Scientist: A tyrosine stands out at this site, its ring next in sequence to a phenylalanine's. The target is a response regulatory domain-containing protein, or possibly one domain of it: MFKKVLIAEDLDSISNAVEQALIALSITEIDHARYCDDALLKIKKALQDKVPYDLLISDLSFKTDHRENKLTCGDELIEAVKKIQPNIKTIVFSIEDKSYRIKSLFNNLGINAYVSKGRNSIPQLQKAIQSIYSTDEKVLSAELSHALRDNSLLEIESYDITLLKLLSKGYILDEISSELKNSGIIPNGSSSIEKRINKLKIYFKANNNVHLIAISKDLGLV

The starting design is an 89-residue helical minibinder: MPEQDLRNAAEAERALEEARRNGSTRAAAYAIRLGMEIAKRATPEEREIAHIIIINAYRGSLLIRSDPEGSREVFALALRKVRKLRRMN

Backbone model:
């Protein structure tokens, strides 16, 4: 079983419920972080002390505080954590989200499980923890697995149309990132946006961004 | 949805069925044009569905020679979306 777990969650009631679920699994070292920047610092400290966390349980949405945060969402936290500790097991414990975002978390950030918050979420979280400890299998909650099945083949949705529209306006990656952040659209990191644009070029057989925009205009998407 | 676009959706379904069954780029192109007509007058929700139909018809047409099984799967996605659009009306 996992020995040292970090819970990155800004709501104390949820963080306490997750902790109780971990205690029921005989996990002895459980730490909490309410902000993404603090979670990353704890992971760095644990690595430096040679007692790394073996599991990260993270929300996707975090409230900002009065200080300037470098990391503003769970996607950015997981990306930063994976850069310094690539083999850490990760569970996203968050509200239900759009299928392309959940798929991006698995495919691009390498999360091990996604469990949606809901009335049966604690038993599902415990089951996911047990499953990803014993195997390298990816775990979705049953409700999300059913909802994602119909959209799994393409990954092209409203998010992708938004990217195409911003590209057609002449925005560079940093400007696209800023626009998505201002609109509350996630993922909004420049690395995630670049990876998605490259995937769109593959899907459309576009040679470059100019060709991708031309195809998008010919199809009436932009 | 206007009566013209109900007819356009029915015709797009038939064109996508032909594109999937026969690997027809002409039928896929026709479905794309019909999807574009629907999108002009669609509500925001219907327009999003129409755009997904267009993208899948386009992607399916690109795969006809290089990945025929993938092409049929992508056209099947477009078919499910046009059928959803028709059920909403």
């Amino acid at each position: 079983m996992f020995k040292k777990v970090l819970i990155a969650e800004d709501l104390d009631s949820i963080s306490n419920a997750v902790e109780q679920a971990l205690i029921a699994l005989s996990i002895t070292e459980i730490d909490h972080a309410r902000y993404c920047d603090d979670a990353l610092l704890k992971i760095k400290k644990a690595l430096q002390d040679k007692v790394p966390y073996d599991l990260l349980i993270s929300d996707l949405s975090f409230k900002t505080d009065h200080r300037e945060n470098k990391l503003t969402c769970g996607d950015e936290l997981i990306e930063a954590v994976k850069k310094i500790q690539p083999n850490i097991k990760t569970i996203v414990f968050s509200i239900e989200d759009k299928s392309y975002r959940i798929k991006s978390l698995f495919n691009n950030l390498g999360i091990n499980a996604y469990v949606s918050k809901g009335r049966n979420s604690i038993p599902q979280l415990q089951k996911a923890i047990q499953s990803i400890y014993s195997t390298d299998e990816k775990v979705l909650s049953a409700e999300l697995s059913h909802a994602l099945r119909d959209n799994s083949l393409l990954e092209i949705e409203s998010y992708d149309i938004t990217l195409l529209k911003l590209l057609s306006k002449g925005y560079i990656l940093d400007e696209i990132s800023s626009e998505l952040k201002n609109s509350g659209i996630i993922p909004n990191g420049s690395s995630s946006i670049e990876k998605r644009i490259n995937k769109l070029k593959i899907y459309f057989k576009a040679n470059n961004n100019v060709h991708l925009i031309a195809i998008s205009k010919d199809l009436g998407l932009v | 949805m206007p009566e013209q676009d109900l007819r356009n959706a029915a015709e797009a379904e038939r064109a996508l069925e032909e594109a999937r069954r026969n690997g027809s780029t002409r039928a896929a192109a026709y479905a794309i044009r019909l999807g574009m007509e629907i999108a002009k007058r669609a509500t925001p929700e219907e327009r999003e569905i129409a755009h997904i139909i267009i993208i899948n018809a386009y992607r399916g047409s690109l795969l006809i020679r290089s990945d025929p099984e993938g092409s049929r799967e992508v056209f099947a996605l477009a078919l499910r979306k046009v059928r959803k659009l028709r059920r909403m009306n």

Colleague: Everything we say about structures and binding comes from computed predictions, not measurements.

Scientist: In the binder's fourth helix, Glu73 grazes target Leu153, and Leu77 rests against Leu153 and Leu154. With glutamate 73 to isoleucine and leucine 77 to histidine, does the design gain or lose affinity?

Colleague: Neither is predicted, so the starting design remains the parent sequence. The pose shifts: Ile73 meets target Tyr100 and His77 meets Glu155. Binder Asn56 gains a hydrogen bond to the Ile156 backbone, and binder Lys81 a salt bridge with Glu157, perhaps offsetting the lost leucine packing.

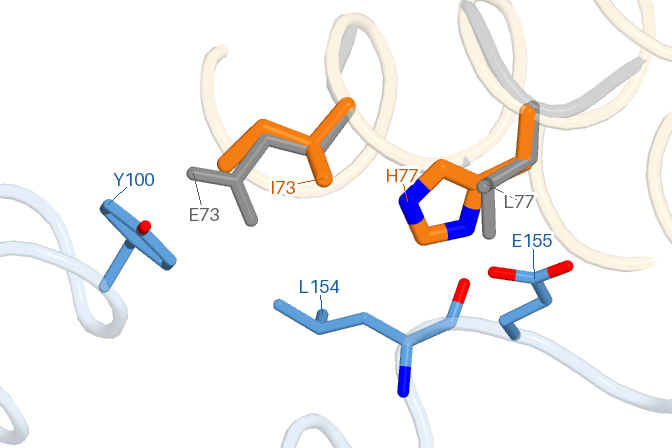
Glutamate 73 to isoleucine and leucine 77 to histidine, with old side chains gray, new ones orange, and target Tyr100, Leu154 and Glu155 blue. The close-ups each come from a single predicted structure, whose polar contacts are dashed; the discussion ignores those that don't recur across predictions.

Scientist: Binder Leu79, in the same helix, makes no lasting target contact. Does leucine 79 to glutamate enhance binding?

Colleague: No, predicted binding is essentially unaltered, and the edit is dropped. Glutamate doesn't engage the target either, which probably explains it.

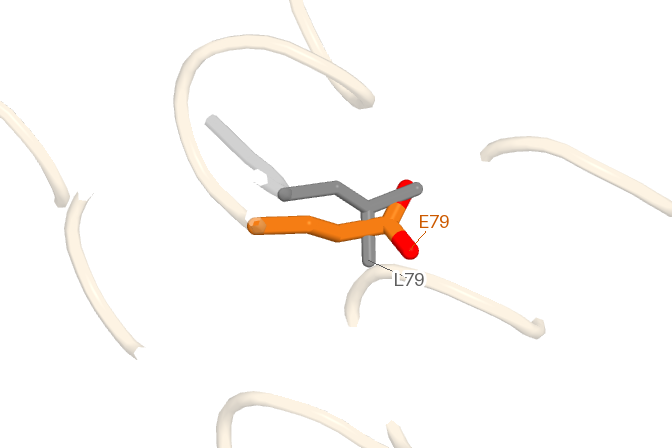
Leucine 79 to glutamate, with no target residue near enough to draw.

Scientist: In the binder's third helix, Arg59 lies against target Tyr203 and hydrogen-bonds to its backbone. Is arginine 59 to methionine bad news?

Colleague: Yes, very bad news for predicted binding. No reliable pose emerges. Methionine is long but uncharged and cannot donate that hydrogen bond, so arginine's polar tip may matter.

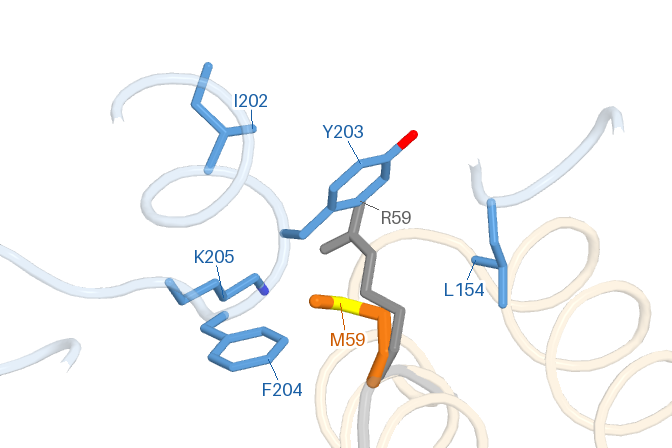
Arginine 59 to methionine, overlaid on the earlier pose beside target Ile202, Tyr203 and Phe204.

Scientist: Neither Thr25 in the binder's second helix nor Gly70 in its fourth touches the target consistently. Would threonine 25 to glutamate with glycine 70 to leucine be a gain or a loss?

Colleague: A predicted gain, and both edits enter the parent sequence. Leu70 reaches target Leu154, while Glu25 stays out of contact. Added hydrophobic packing is a plausible reason, though neither edit is tested alone.

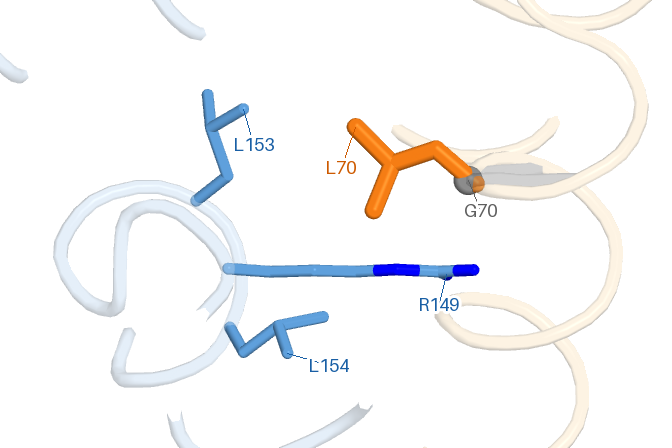
Glycine 70 to leucine, near target Arg149, Leu153 and Leu154.

Scientist: Binder Arg59 now sits against target Ile156 and Tyr203. Is arginine 59 to glutamine an upgrade?

Colleague: No, it's a modelled downgrade. Glutamine keeps the Tyr203 contact but loses Ile156. Taken with methionine, that suggests the position prefers arginine's combination of reach and charge.

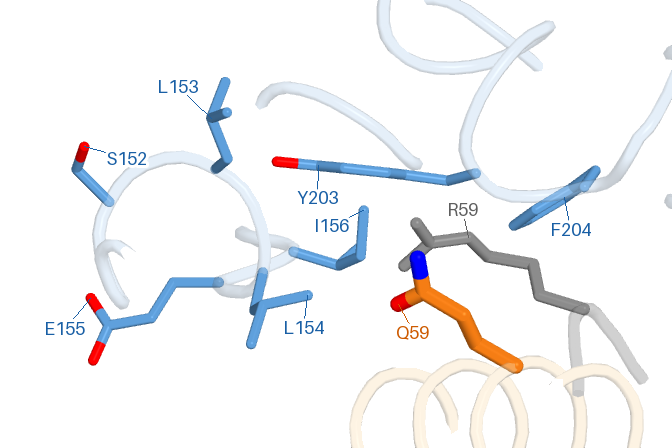
Arginine 59 to glutamine, with target Ile156, Tyr203 and Phe204.

Scientist: Earlier in that helix, Glu48 contacts target Ser158, and His51 contacts Ile161 and Leu221. With glutamate 48 to tyrosine and histidine 51 to methionine, is affinity gained or lost?

Colleague: Predicted affinity falls sharply, and the binder has no dependable placement. Tyrosine might crowd the interface, or histidine's ring might be missed; the two effects can't be separated.

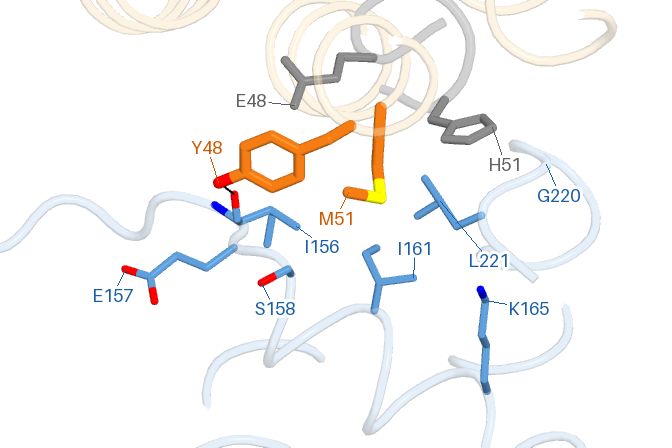
Glutamate 48 to tyrosine and histidine 51 to methionine, near target Ser158, Ile161 and Leu221.

Scientist: Binder Ile54, in the third helix, nestles against target Leu219 and Leu221, while Val74, in the fourth, brushes Leu154. Does isoleucine 54 to tryptophan with valine 74 to leucine enhance binding?

Colleague: No, it greatly reduces expected binding and leaves the pose uncertain. Tryptophan may be too bulky beside those two leucines, although the other edit could contribute.

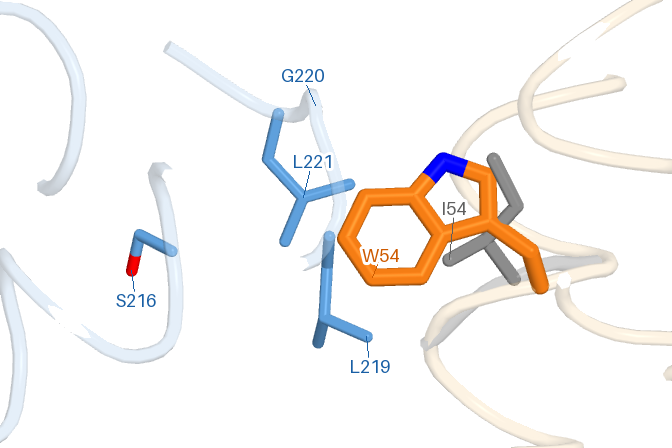
Isoleucine 54 to tryptophan, overlaid on the earlier pose by target Leu219 and Leu221.

Scientist: Met36, in the binder's second helix, also touches target Leu219. Is methionine 36 to glutamate bad news?

Colleague: Yes, binding is predicted to weaken. Glutamate still reaches Leu219, but a charged group probably pays a penalty for shedding water beside a hydrocarbon side chain.

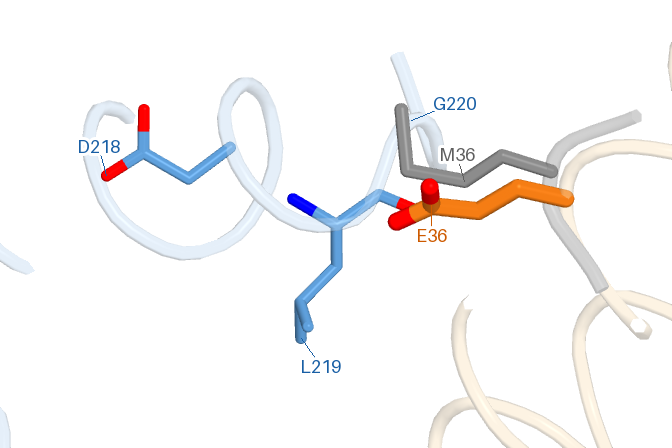
Methionine 36 to glutamate, beside target Asp218, Leu219 and Gly220.

Scientist: Back at binder Ile54, against target Leu219 and Leu221, would isoleucine 54 to methionine be a gain or a loss?

Colleague: A computed loss. Methionine only skims both leucines. Being hydrophobic seems insufficient here, and isoleucine's compact, branched shape probably fits more snugly.

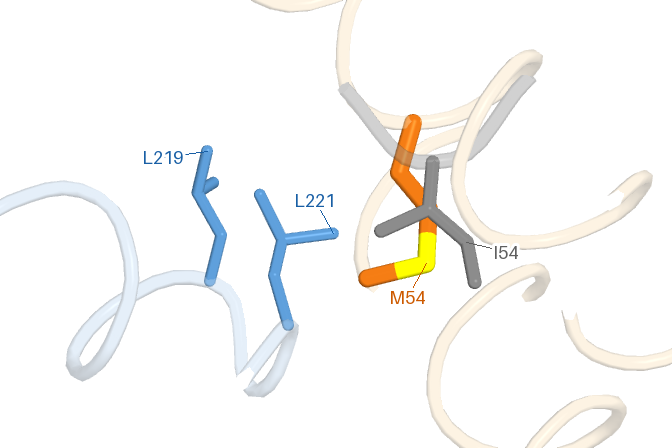
Isoleucine 54 to methionine, with target Leu219 and Leu221.

Scientist: Binder Glu48 still leans on target Ser158. Is glutamate 48 to threonine an upgrade?

Colleague: Yes, a large predicted upgrade, and it joins the parent sequence. Threonine touches the same serine, so the contacts don't explain the gain. A smaller, uncharged side chain may sit more comfortably near the target's acidic Glu157.

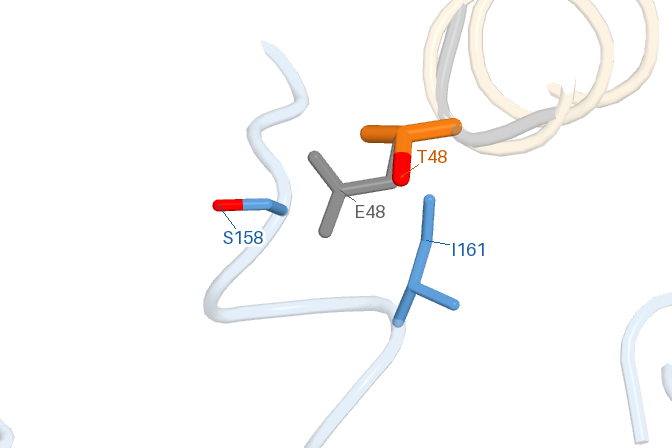
Glutamate 48 to threonine, near target Ser158 and Ile161.

Scientist: In this parent sequence, Ile54 retains its contacts with target Leu219 and Leu221. Does isoleucine 54 to aspartate gain or lose affinity?

Colleague: It loses a great deal of predicted affinity. Aspartate hardly reaches Leu219 and loses Leu221, though binder Ile32 picks up contact with Leu219. A short, charged side chain likely suits this oily patch poorly.

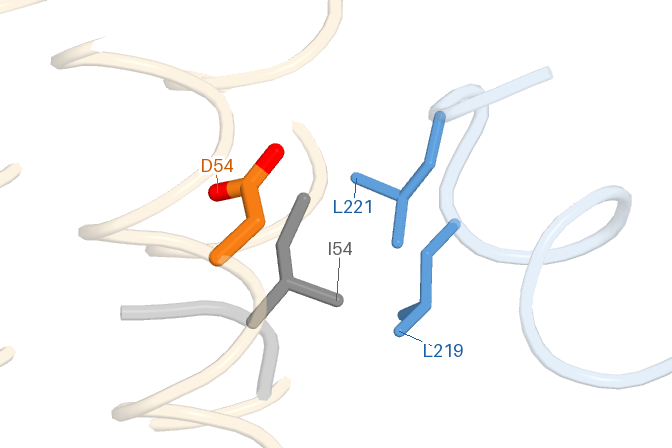
Isoleucine 54 to aspartate, beside target Leu219 and Leu221.

Scientist: Asn56, in the binder's third helix, makes only glancing contact with target Ile156. Does asparagine 56 to tyrosine enhance binding?

Colleague: Yes, it enhances modelled binding and is carried forward. Tyrosine lies against target Glu155, Ile156 and Tyr203, and hydrogen-bonds to the Ile156 backbone. Its larger nonpolar surface may be what helps.

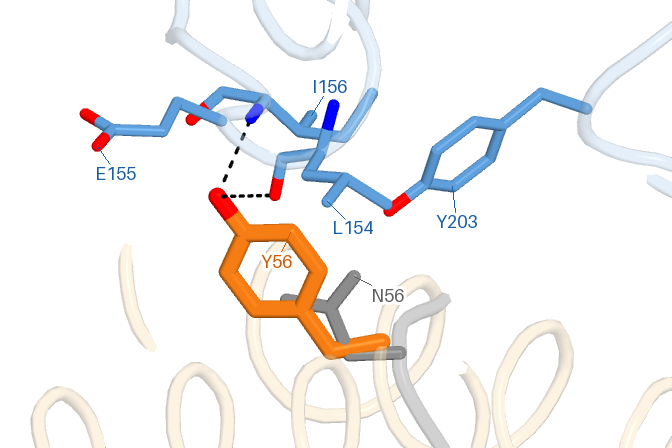
Asparagine 56 to tyrosine, with target Glu155, Ile156 and Tyr203.

Scientist: Nearby, binder Tyr58 contacts target Phe204, Ile215 and Leu219. Is tyrosine 58 to isoleucine bad news?

Colleague: Yes, the prediction is far worse. The binder adopts a different pose, with Ile58 against target Ile156 and Leu221. The broad aromatic ring probably spans its hydrophobic partners in a way isoleucine cannot.

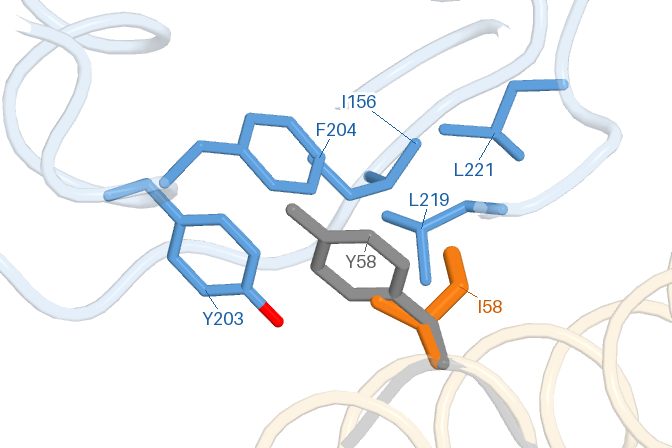
Tyrosine 58 to isoleucine, with target Ile156, Phe204, Leu219 and Leu221.

Scientist: Ile32 and Met36, in the binder's second helix, both rest on target Leu219. Would isoleucine 32 to asparagine with methionine 36 to asparagine be a gain or a loss?

Colleague: A heavy predicted loss. Asn32 scarcely meets Leu219, while Asn36 hydrogen-bonds to its backbone. That bond apparently can't replace the hydrophobic cover, though each edit's share is unknown.

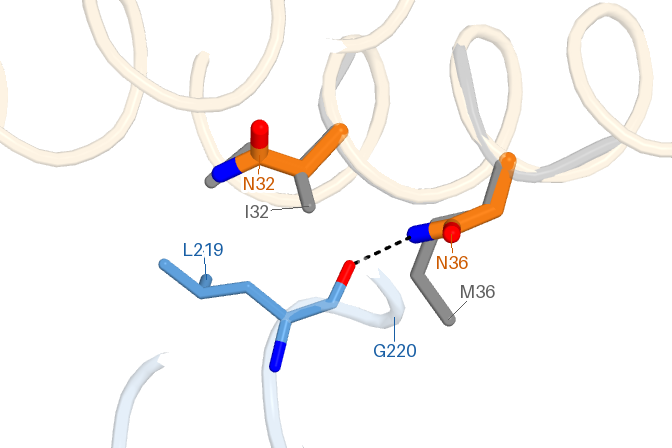
Isoleucine 32 to asparagine and methionine 36 to asparagine, by target Leu219 and Gly220.

Scientist: Binder Tyr56 touches target Glu155, Ile156 and Tyr203 and has that bond to the Ile156 backbone. Is tyrosine 56 to isoleucine an upgrade?

Colleague: No, it's predicted to be a sideways move, so tyrosine stays. Isoleucine loses the bond and just brushes Ile156 and Tyr203. Elsewhere, binder Arg59 hydrogen-bonds to target Ser152, binder Val74 touches that serine, and binder Glu73 forms a salt bridge with target Arg149. These gains may compensate.

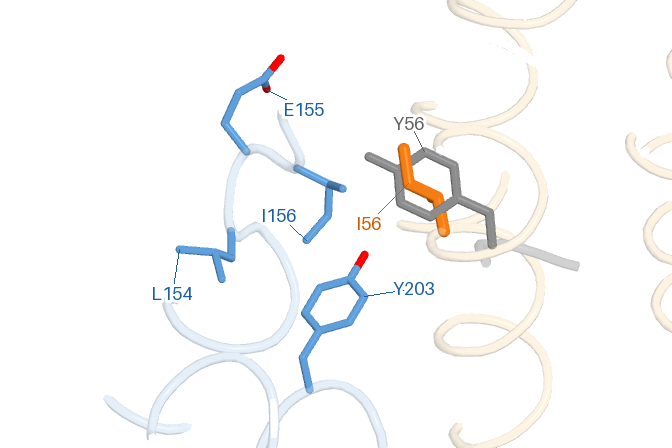
Tyrosine 56 to isoleucine, near target Glu155, Ile156 and Tyr203.

Scientist: With binder Ile54 still against target Leu219 and Leu221, does isoleucine 54 to phenylalanine gain or lose affinity?

Colleague: It's expected to lose a lot. Phenylalanine keeps Leu221 but gives up Leu219, again suggesting that shape matters along with hydrophobicity.

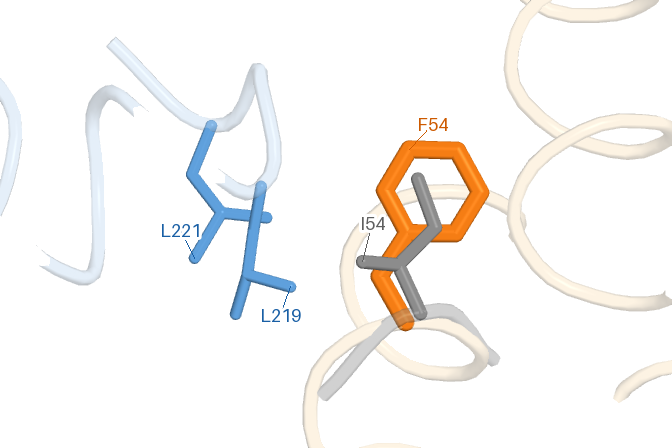
Isoleucine 54 to phenylalanine, with target Leu219 and Leu221.

Scientist: Which design comes out best overall?

Colleague: The one combining threonine 25 to glutamate, glutamate 48 to threonine, asparagine 56 to tyrosine and glycine 70 to leucine. It is predicted to bind far better than the start, with a confidently modelled interface: MPEQDLRNAAEAERALEEARRNGSERAAAYAIRLGMEIAKRATPEERTIAHIIIIYAYRGSLLIRSDPELSREVFALALRKVRKLRRMN

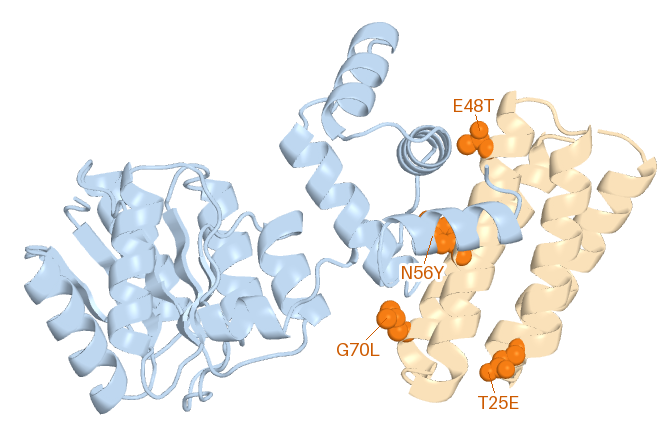
The final complex, with the target pale blue, the binder pale orange and side chains that differ from the start as orange spheres.

Scientist: So what does this target want from a binder?

Colleague: The predictions favor a helix that fits closely against its hydrophobic surface. On the binder's third helix, that means branched Ile54 against target Leu219 and Leu221, aromatic Tyr58 across Phe204, Ile215 and Leu219, and long, positively charged Arg59, which in the final design hydrogen-bonds to the Ile202 and Tyr203 backbones. Binder His51, Ile52, Ile55 and Leu62 also line the interface, though none is edited alone.

Around that core, they favor small, neutral threonine at binder position 48, tyrosine or isoleucine at 56, and nonpolar side chains at 32 and 36 to cover target Leu219. Leucine at 70 may add useful packing. They disfavor charged or polar replacements facing Leu219, bulkier or more flexible side chains at 54, and giving up the ring at 58 or the arginine at 59.